Designing an antibody Fv against an XRE-family helix-turn-helix regulator

The most distinctive residue of this site was a glutamine at the end of a target helix, with all three heavy-chain CDRs of the starting antibody gathered around it. The target was a transcriptional regulator with an XRE-family HTH domain, from Planctomycetota, and the sequence may represent just one domain of it.

Target sequence: MKQVDVKAKFGQRLRDIRNQMGWSQEHLAAVVGLDRSYVGGVERGERNISIENICKLAEALEINPAVLFEQWGT

Starting Fv: VH: EVQLQQSGAELVRPGASVKLSCTASGFTDPPPQAHWVKQRPEQGLEWIGRIVVLISKTEYDPSFQGKATITADTSSNTAYLELSSLTSEDTAVYYCTRGEWERPNVQAYWGQGTSVTVSS VL: DIQMTQSPASLSASVGETVTITCRASGNIDGRLAWYQQKQGKSPQLLVYNANNLADGVPSRFSGSGSGTQYSLKINSLQPEDFGSYYCQHTGHLPPFTFGGGTKLEVK

The predicted pose of the binder on its target:
């Protein structure tokens, strides 16, 4: 897996989950305690998100962090 | 054309359980959520709960916690509602609903309804 | 949890009249409100989403408005097919996605 693909794959997965919850980027950012622009950048694959922020996102979505790494090939 | 086809009418005894089904067809993209809504005879609409299909996450109205269980089978595009410990208060029509991809919390599509009658 | 208060519970009107139904949320829902119509013996149908957007195929005599906690559905120049029940629902970020109590619109 190429390094560029990893950020794009994570970002797409996060966006898919957020959209399926019916959440805006603003709402996700507010629940997790991050800037909306930061969340947007993560979703676009523009940021190398830290493991701490990955866990904060999972907590906000009430999912296991592993769920954010599933189905990257689909 | 988009269709939500619900299972047939149920006549059940108090204390029993029933499992209703709803199969979606005709969608361009898989619907992200399935919702269930109760309507008692000559009464309004009550939101029961929903499942977020991608992650199998369920949420319920507090009044249906312990009464209702929502599941989904992605391979058949079918959602289910199980009602347990049935009483006369559960006699109602039960609707399944789905939103469009862009607005999953909005009930854009409704099934035909399934009548459940609980009688002793 | 957001509770929806809908009024009036029933309304009598004549064909050609203009009517307004209101819905109040117990907390701010930022325009995330839907309106549904249910004709006797039928499933509900979506009329309006996000407070003021008409669903496909809905006649322009229907309009939704409001913001924050206060929302309205207006029906201009009632037609015979408009009689039935109407429900609001909050469609915000967090469940439960509760319905208003409904408004039965009857012919006078």
């Amino acid at each position: 897996m190429k390094q560029v693909d990893v950020k794009a794959k994570f970002g797409q997965r996060l966006r898919d989950i957020r959209n399926q919850m019916g959440w805006s980027q603003e709402h996700l950012a507010a629940v997790v305690g991050l800037d909306r622009s930061y969340v947007g950048g993560v979703e676009r694959g523009e940021r190398n998100i830290s493991i701490e922020n990955i866990c904060k996102l999972a907590e906000a979505l009430e999912i296991n962090p592993a769920v954010l790494f599933e189905q990257w090939g689909t | 054309e988009v269709q939500l086809q619900q299972s047939g009418a149920e006549l059940v005894r108090p204390g029993a359980s029933v499992k209703l089904s709803c199969t979606a067809s005709g969608f361009t993209d898989p619907p992200p959520q399935a919702h269930w809504v109760k309507q008692r005879p000559e009464q309004g609409l009550e939101w029961i709960g929903r499942i977020v299909v991608l992650i199998s996450k369920t949420e319920y109205d507090p009044s249906f916690q312990g009464k209702a269980t929502i599941t989904a089978d992605t391979s058949s595009n079918t959602a289910y509602l199980e009602l347990s410990s049935l009483t006369s208060e559960d006699t109602a029509v039960y609707y399944c609903t789905r939103g469009e991809w862009e607005r999953p919390n909005v009930q854009a599509y409704w099934g035909q309804g399934t009548s459940v009658t609980v009688s002793s | 949890d957001i509770q929806m208060t809908q009024s009036p519970a029933s309304l009598s009107a004549s064909v050609g009249e203009t009517v307004t139904i209101t819905c109040r949320a117990s907390g701010n829902i930022d325009g995330r409100l839907a309106w549904y119509q249910q004709k006797q013996g039928k499933s509900p149908q979506l009329l309006v989403y996000n407070a003021n957007n008409l669903a496909d195929g809905v006649p322009s005599r229907f309009s939704g408005s409001g913001s924050g906690t206060q929302y309205s559905l207006k029906i201009n120049s009632l037609q015979p097919e408009d009689f039935g029940s109407y429900y609001c629902q909050h469609t915000g970020h967090l469940p439960p996605f509760t319905f208003g109590g409904g408004t039965k619109l009857e012919v006078k």

All structures and binding outcomes here were computed, not measured. Numbering is sequential along each chain and follows no antibody scheme.

That glutamine was target Q20. Heavy-chain P32, V52, L54 and W101 lay against it, while heavy-chain Q33 and the backbone of L54 made hydrogen bonds with the residue. Nearby, heavy-chain I55 met target I17, heavy-chain K57 formed a salt bridge with target E62, and heavy-chain P104 rested on target G22. Light-chain H93 and L94 covered target W23 and H27. Each candidate was built from the best design so far, called the parent.

Candidate 1. With light-chain L94N, predicted affinity improved over the parent. The leucine in CDR-L3 had leaned against target W23 and H27, whereas the asparagine made a hydrogen bond to W23. Heavy-chain R50 also gained a hydrogen bond to the backbone of target M21. Asparagine is about the size of leucine but polar, so this edge of the site may have suited a hydrogen-bonding group better than a purely hydrophobic one. The substitution was carried forward.

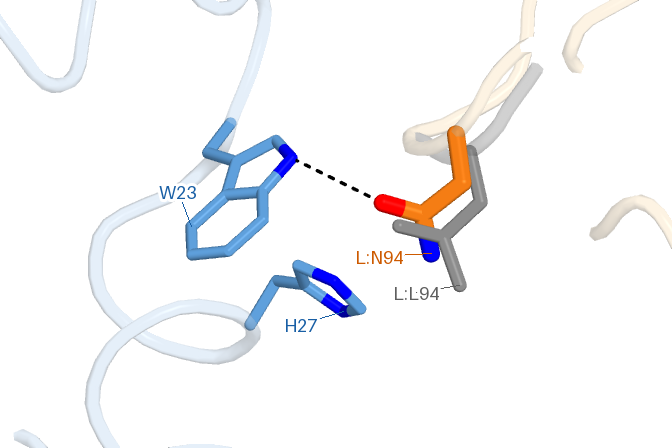
Light-chain L94N beside target W23 and H27, with the old side chain in gray, the new one in orange and target residues in blue. Each close-up shows one of several predicted models, with close polar atoms joined by dashes; the discussion ignores those that don't recur across predictions.

Candidate 2. The variant with heavy-chain V53L and A108D was predicted to be a stronger binder than the parent. Neither position, in CDR-H2 and CDR-H3 respectively, had a steady contact with the target before or after. Elsewhere, heavy-chain K57 lost its packing against target M21, and heavy-chain E59 came near the similarly charged target E62. These contacts did not explain the gain, and neither substitution could be credited alone. Both were kept.

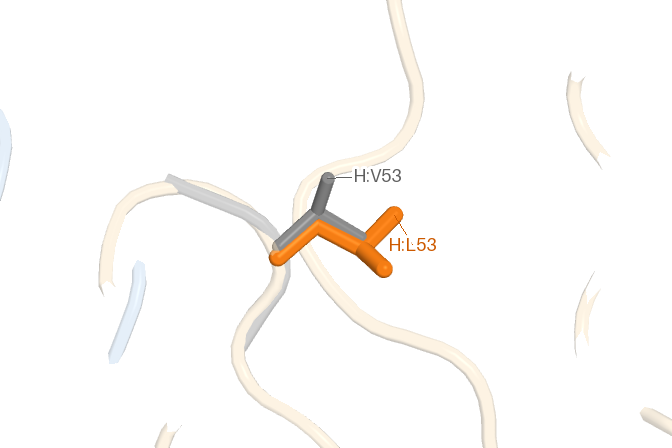
Heavy-chain V53L, with no target residue close enough to be drawn.

Candidate 3. Heavy-chain P104Q seemed to diminish predicted affinity sharply. The proline in CDR-H3 had sat against target G22, but the glutamine found no lasting contact. Heavy-chain K57 regained target M21, heavy-chain W101 reached target N19, and the like-charge pairing eased, none of which made up for it. Glycine has no side chain, so a compact ring can lie close to its backbone. Proline also stiffens a loop, and the flexible glutamine probably gave up both advantages. The parent stayed.

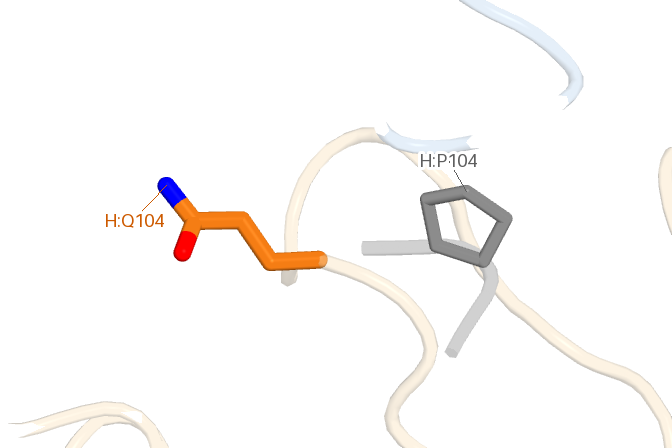
Heavy-chain P104Q, with the old binder laid onto the new pose and no target residue near enough to be drawn.

Candidate 4. Heavy-chain P104Y with light-chain H93W made modelled binding weaker. The tyrosine only grazed target G22. The tryptophan kept the histidine's backbone hydrogen bond to target W23 and its packing on W23 and H27, but it lay against target S24 instead of hydrogen bonding to it. Heavy-chain K57 shifted its packing from target E62 to M21, and heavy-chain W101 again met target N19. Losing the proline was a plausible cause, although the tryptophan's share was unknown. Neither was kept.

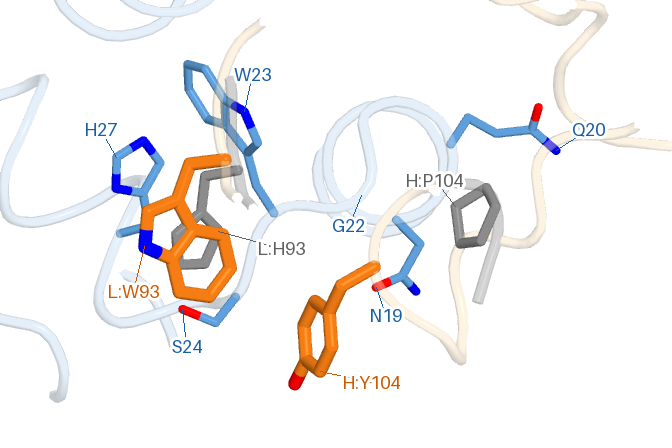
Light-chain H93W and heavy-chain P104Y, with target N19, Q20, G22, W23, S24 and H27.

Candidate 5. Relative to the parent, heavy-chain N105D with light-chain R32L was predicted to strongly disfavor complex formation. The asparagine in CDR-H3 had only brushed target M21 and G22, and the arginine in CDR-L1 had brushed target G22 and S24. The variant could not be placed reliably on the target, so there were no new contacts to read. Such light contacts did little to explain the loss, though adding a negative charge while removing a positive one may have unsettled the loops. Both were dropped.

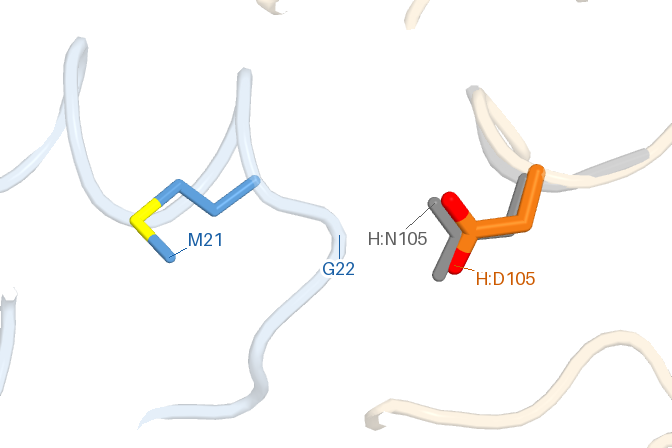
Heavy-chain N105D near target M21 and G22.

Candidate 6. For heavy-chain L54H, computed affinity fell far below the parent's. The leucine in CDR-H2 had nestled against target D16, I17 and Q20, with its backbone hydrogen bonded to Q20. With histidine, no dependable binding arrangement emerged. Because this was a single substitution, it pointed directly at position 54. A branched aliphatic side chain probably fitted against I17 and the carbon portions of its neighbors in a way that a flat, polar ring could not. The leucine stayed.

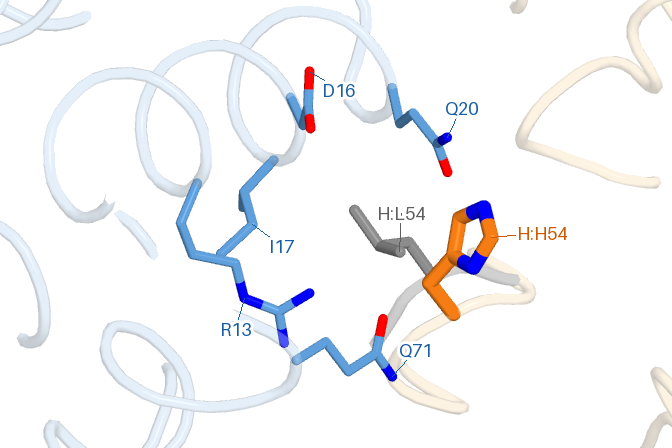
Heavy-chain L54H laid onto the earlier design's pose, with target R13, D16, I17, Q20 and Q71.

Candidate 7. With heavy-chain E59D and light-chain H93Y, the variant was a stronger predicted binder than its parent. The tyrosine preserved the histidine's packing on target W23 and H27, the backbone hydrogen bond to W23 and the hydrogen bond to target S24, and it extended the packing to target G22. The aspartate in CDR-H2 was shorter than the glutamate but remained near the negative charge of target E62. Heavy-chain R50 lost its hydrogen bond to the backbone of target M21. Wider aromatic coverage was an appealing explanation, but the two substitutions were not tested apart. Both went into the new parent.

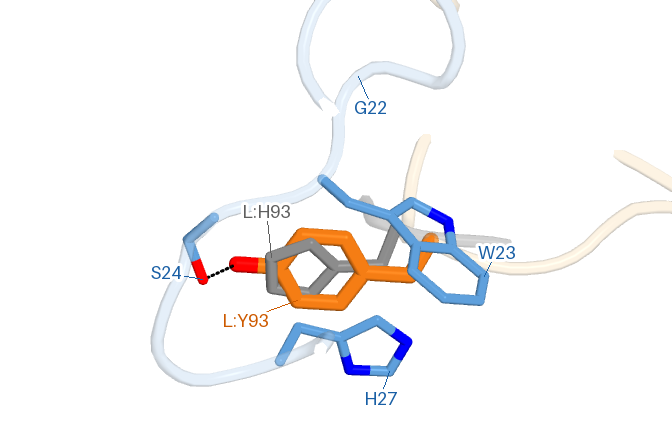
Light-chain H93Y with target G22, W23, S24 and H27.

Candidate 8. Heavy-chain L53I with L54R seemed to cut predicted affinity severely, and the model gave no trustworthy complex. L53 had by now come into faint contact with target Q20, while L54 still held target D16, I17 and Q20. Arginine might in principle pair with D16, but it also brought a long, charged group to a spot beside hydrophobic I17. That mismatch seemed the likelier cause, although the β-branched isoleucine could also have altered the loop. The parent was unchanged.

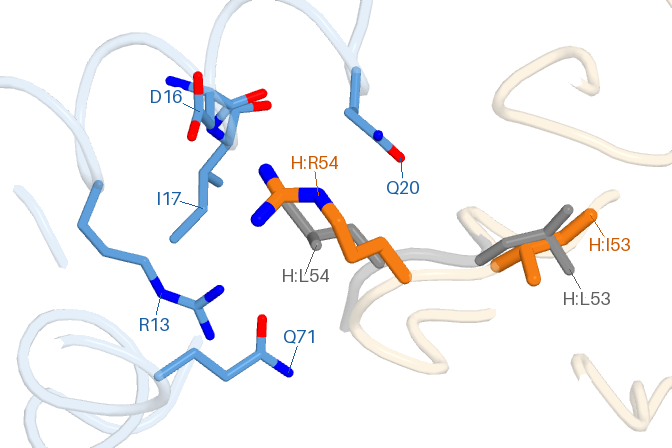
Heavy-chain L54R and L53I laid onto the earlier design's pose, with target R13, D16, I17, Q20 and Q71.

Candidate 9. Heavy-chain P32S with P104T made predicted binding much weaker. The serine in CDR-H1 still lay against target Q20, as the proline had. The threonine only skimmed target N19 and G22, in place of the proline's firm contact with G22. The visible damage was therefore at position 104, though removing prolines could have loosened both loops. Neither substitution was retained.

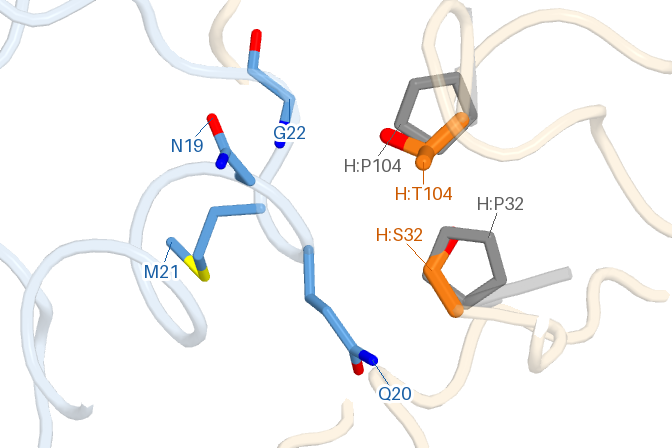
Heavy-chain P104T and P32S, with target N19, Q20, M21 and G22.

Candidate 10. Compared with the parent, heavy-chain L53Q with K57D strongly disfavored complex formation in the model, leaving no credible pose. L53 had been marginal to the interface, but K57 in CDR-H2 had both lain against target E62 and formed a salt bridge with it. Aspartate would replace that attraction with repulsion, next to the already negative heavy-chain D59. The charge reversal was the natural suspect, though it was not isolated. Both were discarded.

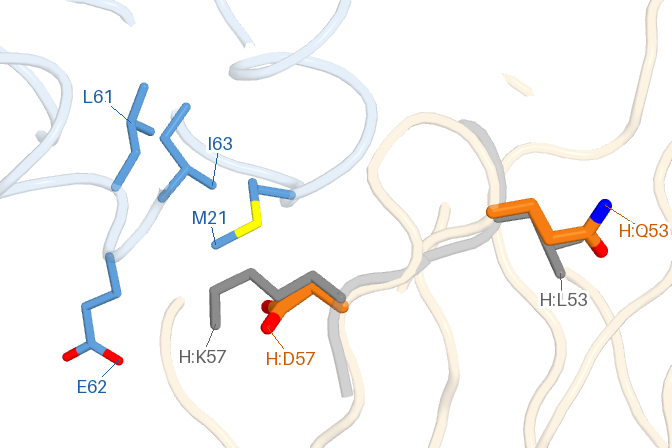
Heavy-chain K57D and L53Q, with target M21, L61, E62 and I63.

Candidate 11. Under heavy-chain N105K with light-chain Y93R, predicted affinity dropped steeply from the parent's, and the binding geometry became uncertain. N105 had been at the fringe of target M21 and G22, whereas Y93 had covered target G22, W23 and H27 and hydrogen bonded to S24. A flexible arginine would probably struggle to replace that ring. However, position 105 had also changed in candidate 5, so the lysine could not be cleared. The parent stood.

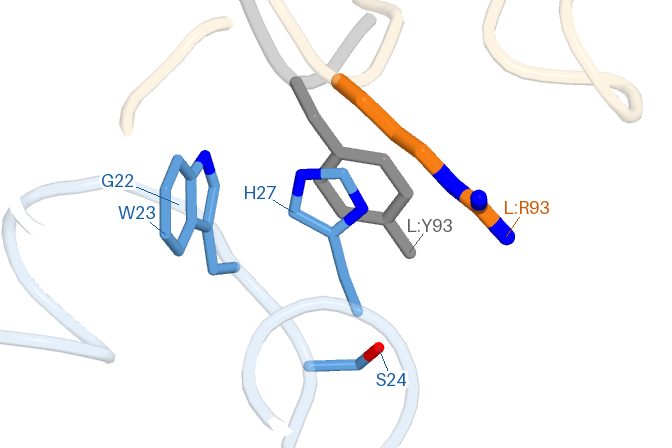
Light-chain Y93R with target G22, W23, S24 and H27.

Candidate 12. As a variant of the parent, heavy-chain P104R was a far weaker predicted binder. Yet the arginine kept contact with target G22 and added a hydrogen bond to the backbone of target N19, so the contacts alone did not account for the result. Glutamine, tyrosine, threonine and arginine differ widely, and all appeared in poorer candidates. That suggested the proline mattered for the shape of CDR-H3, beyond what it touched. It was left in place.

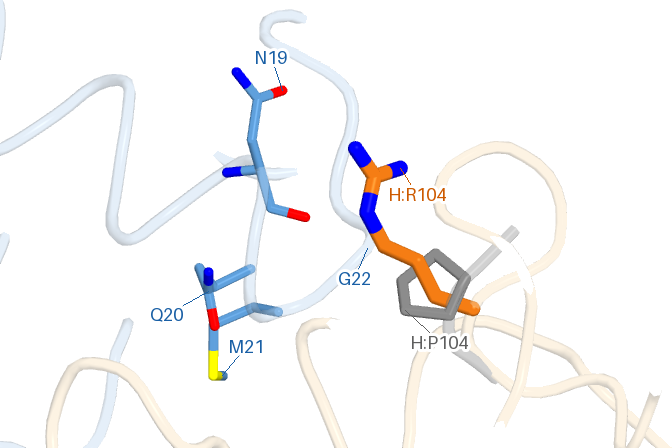
Heavy-chain P104R with target N19, Q20, M21 and G22.

Candidate 13. Heavy-chain L54W with light-chain Y93L appeared to lower computed affinity greatly, with no convincing placement on the target. Tryptophan is hydrophobic but may have been too bulky for the leucine's seat at target D16, I17 and Q20. On the light chain, leucine offered neither a ring to lay against target W23 and H27 nor a polar group for target S24. Either change could have been enough, and neither was adopted.

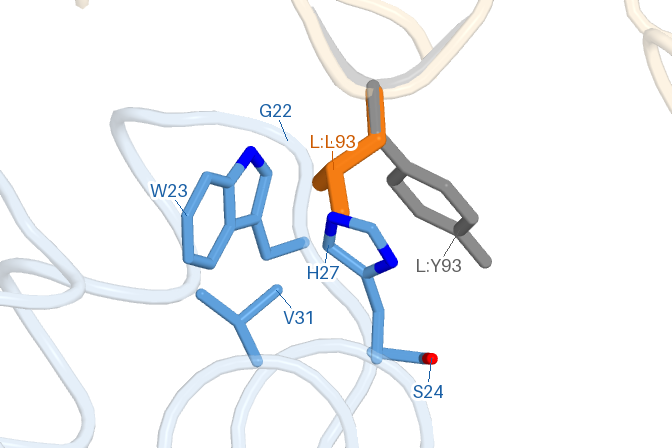
Light-chain Y93L laid onto the earlier design's pose, with target G22, W23, S24, H27 and V31.

Candidate 14. Heavy-chain Q33A with L54E made expected binding far weaker, and the pose was again unresolved. The glutamine in CDR-H1 had hydrogen bonded to the backbone of target Q20, which an alanine side chain cannot do. Glutamate would put a negative charge beside target D16 and strip the hydrophobic cover from I17. Every replacement tried at position 54 was thus consistent with a need for leucine's shape and nonpolar character, while the cost of Q33A itself remained unknown. Both were rejected.

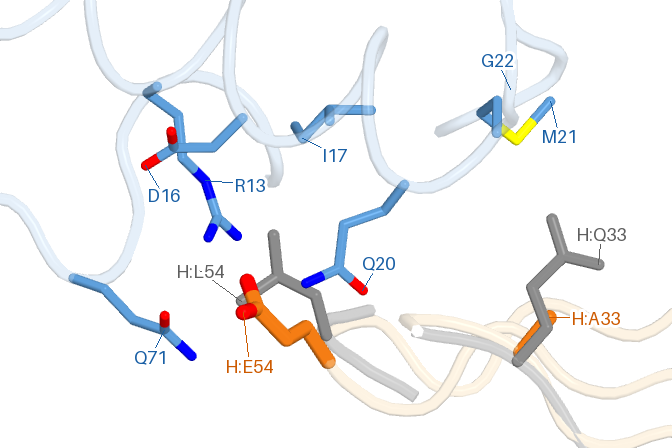
Heavy-chain L54E and Q33A laid onto the earlier design's pose, with target R13, D16, I17, Q20, M21, G22 and Q71.

Candidate 15. Relative to the parent, heavy-chain W101E was predicted to favor complex formation. This CDR-H3 tryptophan had lain against target Q20 in the starting design but hardly reached it in the parent, and the glutamate made no persistent contact. No new interaction explained the gain. Possibly a large hydrophobic ring with little to cover was less suitable there than a polar side chain facing solvent. The substitution was kept.

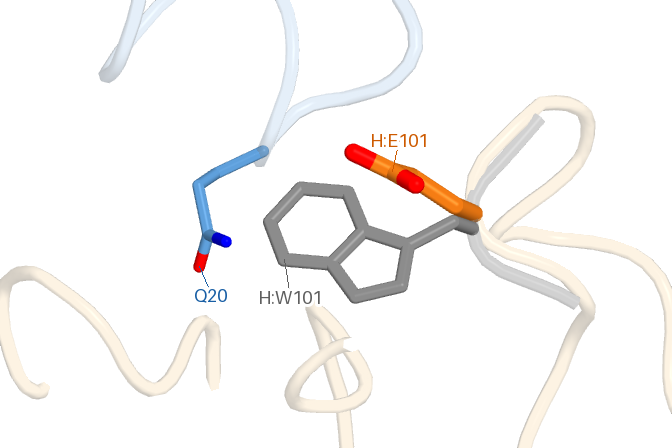
Heavy-chain W101E near target Q20.

Candidate 15 was the best design overall, with a confidently modelled interface and far better predicted binding than the start. It carried heavy-chain V53L, E59D, W101E and A108D, plus light-chain H93Y and L94N.

Final Fv: VH: EVQLQQSGAELVRPGASVKLSCTASGFTDPPPQAHWVKQRPEQGLEWIGRIVLLISKTDYDPSFQGKATITADTSSNTAYLELSSLTSEDTAVYYCTRGEEERPNVQDYWGQGTSVTVSS VL: DIQMTQSPASLSASVGETVTITCRASGNIDGRLAWYQQKQGKSPQLLVYNANNLADGVPSRFSGSGSGTQYSLKINSLQPEDFGSYYCQHTGYNPPFTFGGGTKLEVK

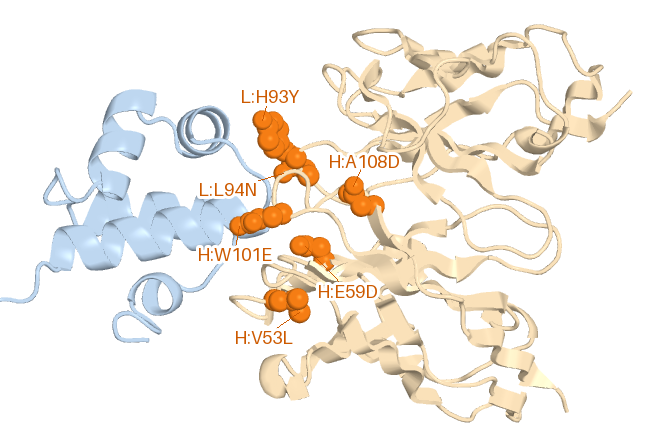
The whole final complex, with the target in pale blue, the binder in pale orange and side chains that differ from the start as orange spheres.

For this target, the predictions favored a binder that surrounded Q20 and covered the loop just after it. The clearest preferences, backed by single substitutions, were heavy-chain leucine at 54 against target D16, I17 and Q20, and heavy-chain proline at 104 against target G22. With less direct evidence, they favored a positive side chain at heavy-chain 57 for target E62, and a ring with a polar group at light-chain 93 for target W23, S24 and H27, with tyrosine in the best design. Heavy-chain P32, Q33 and V52 completed the surround of Q20, and heavy-chain I55 lay against target I17 and V67, though none was tested alone.

At the edges, the predictions favored polar side chains, namely asparagine at light-chain 94 and glutamate at heavy-chain 101, although neither held a steady target contact in the final model. They argued against charged or aromatic residues at heavy-chain 54 and against replacing heavy-chain P104, even for an extra hydrogen bond. From paired substitutions only, they also cautioned against an acid at heavy-chain 57, a charge at heavy-chain 105 and loss of the ring at light-chain 93.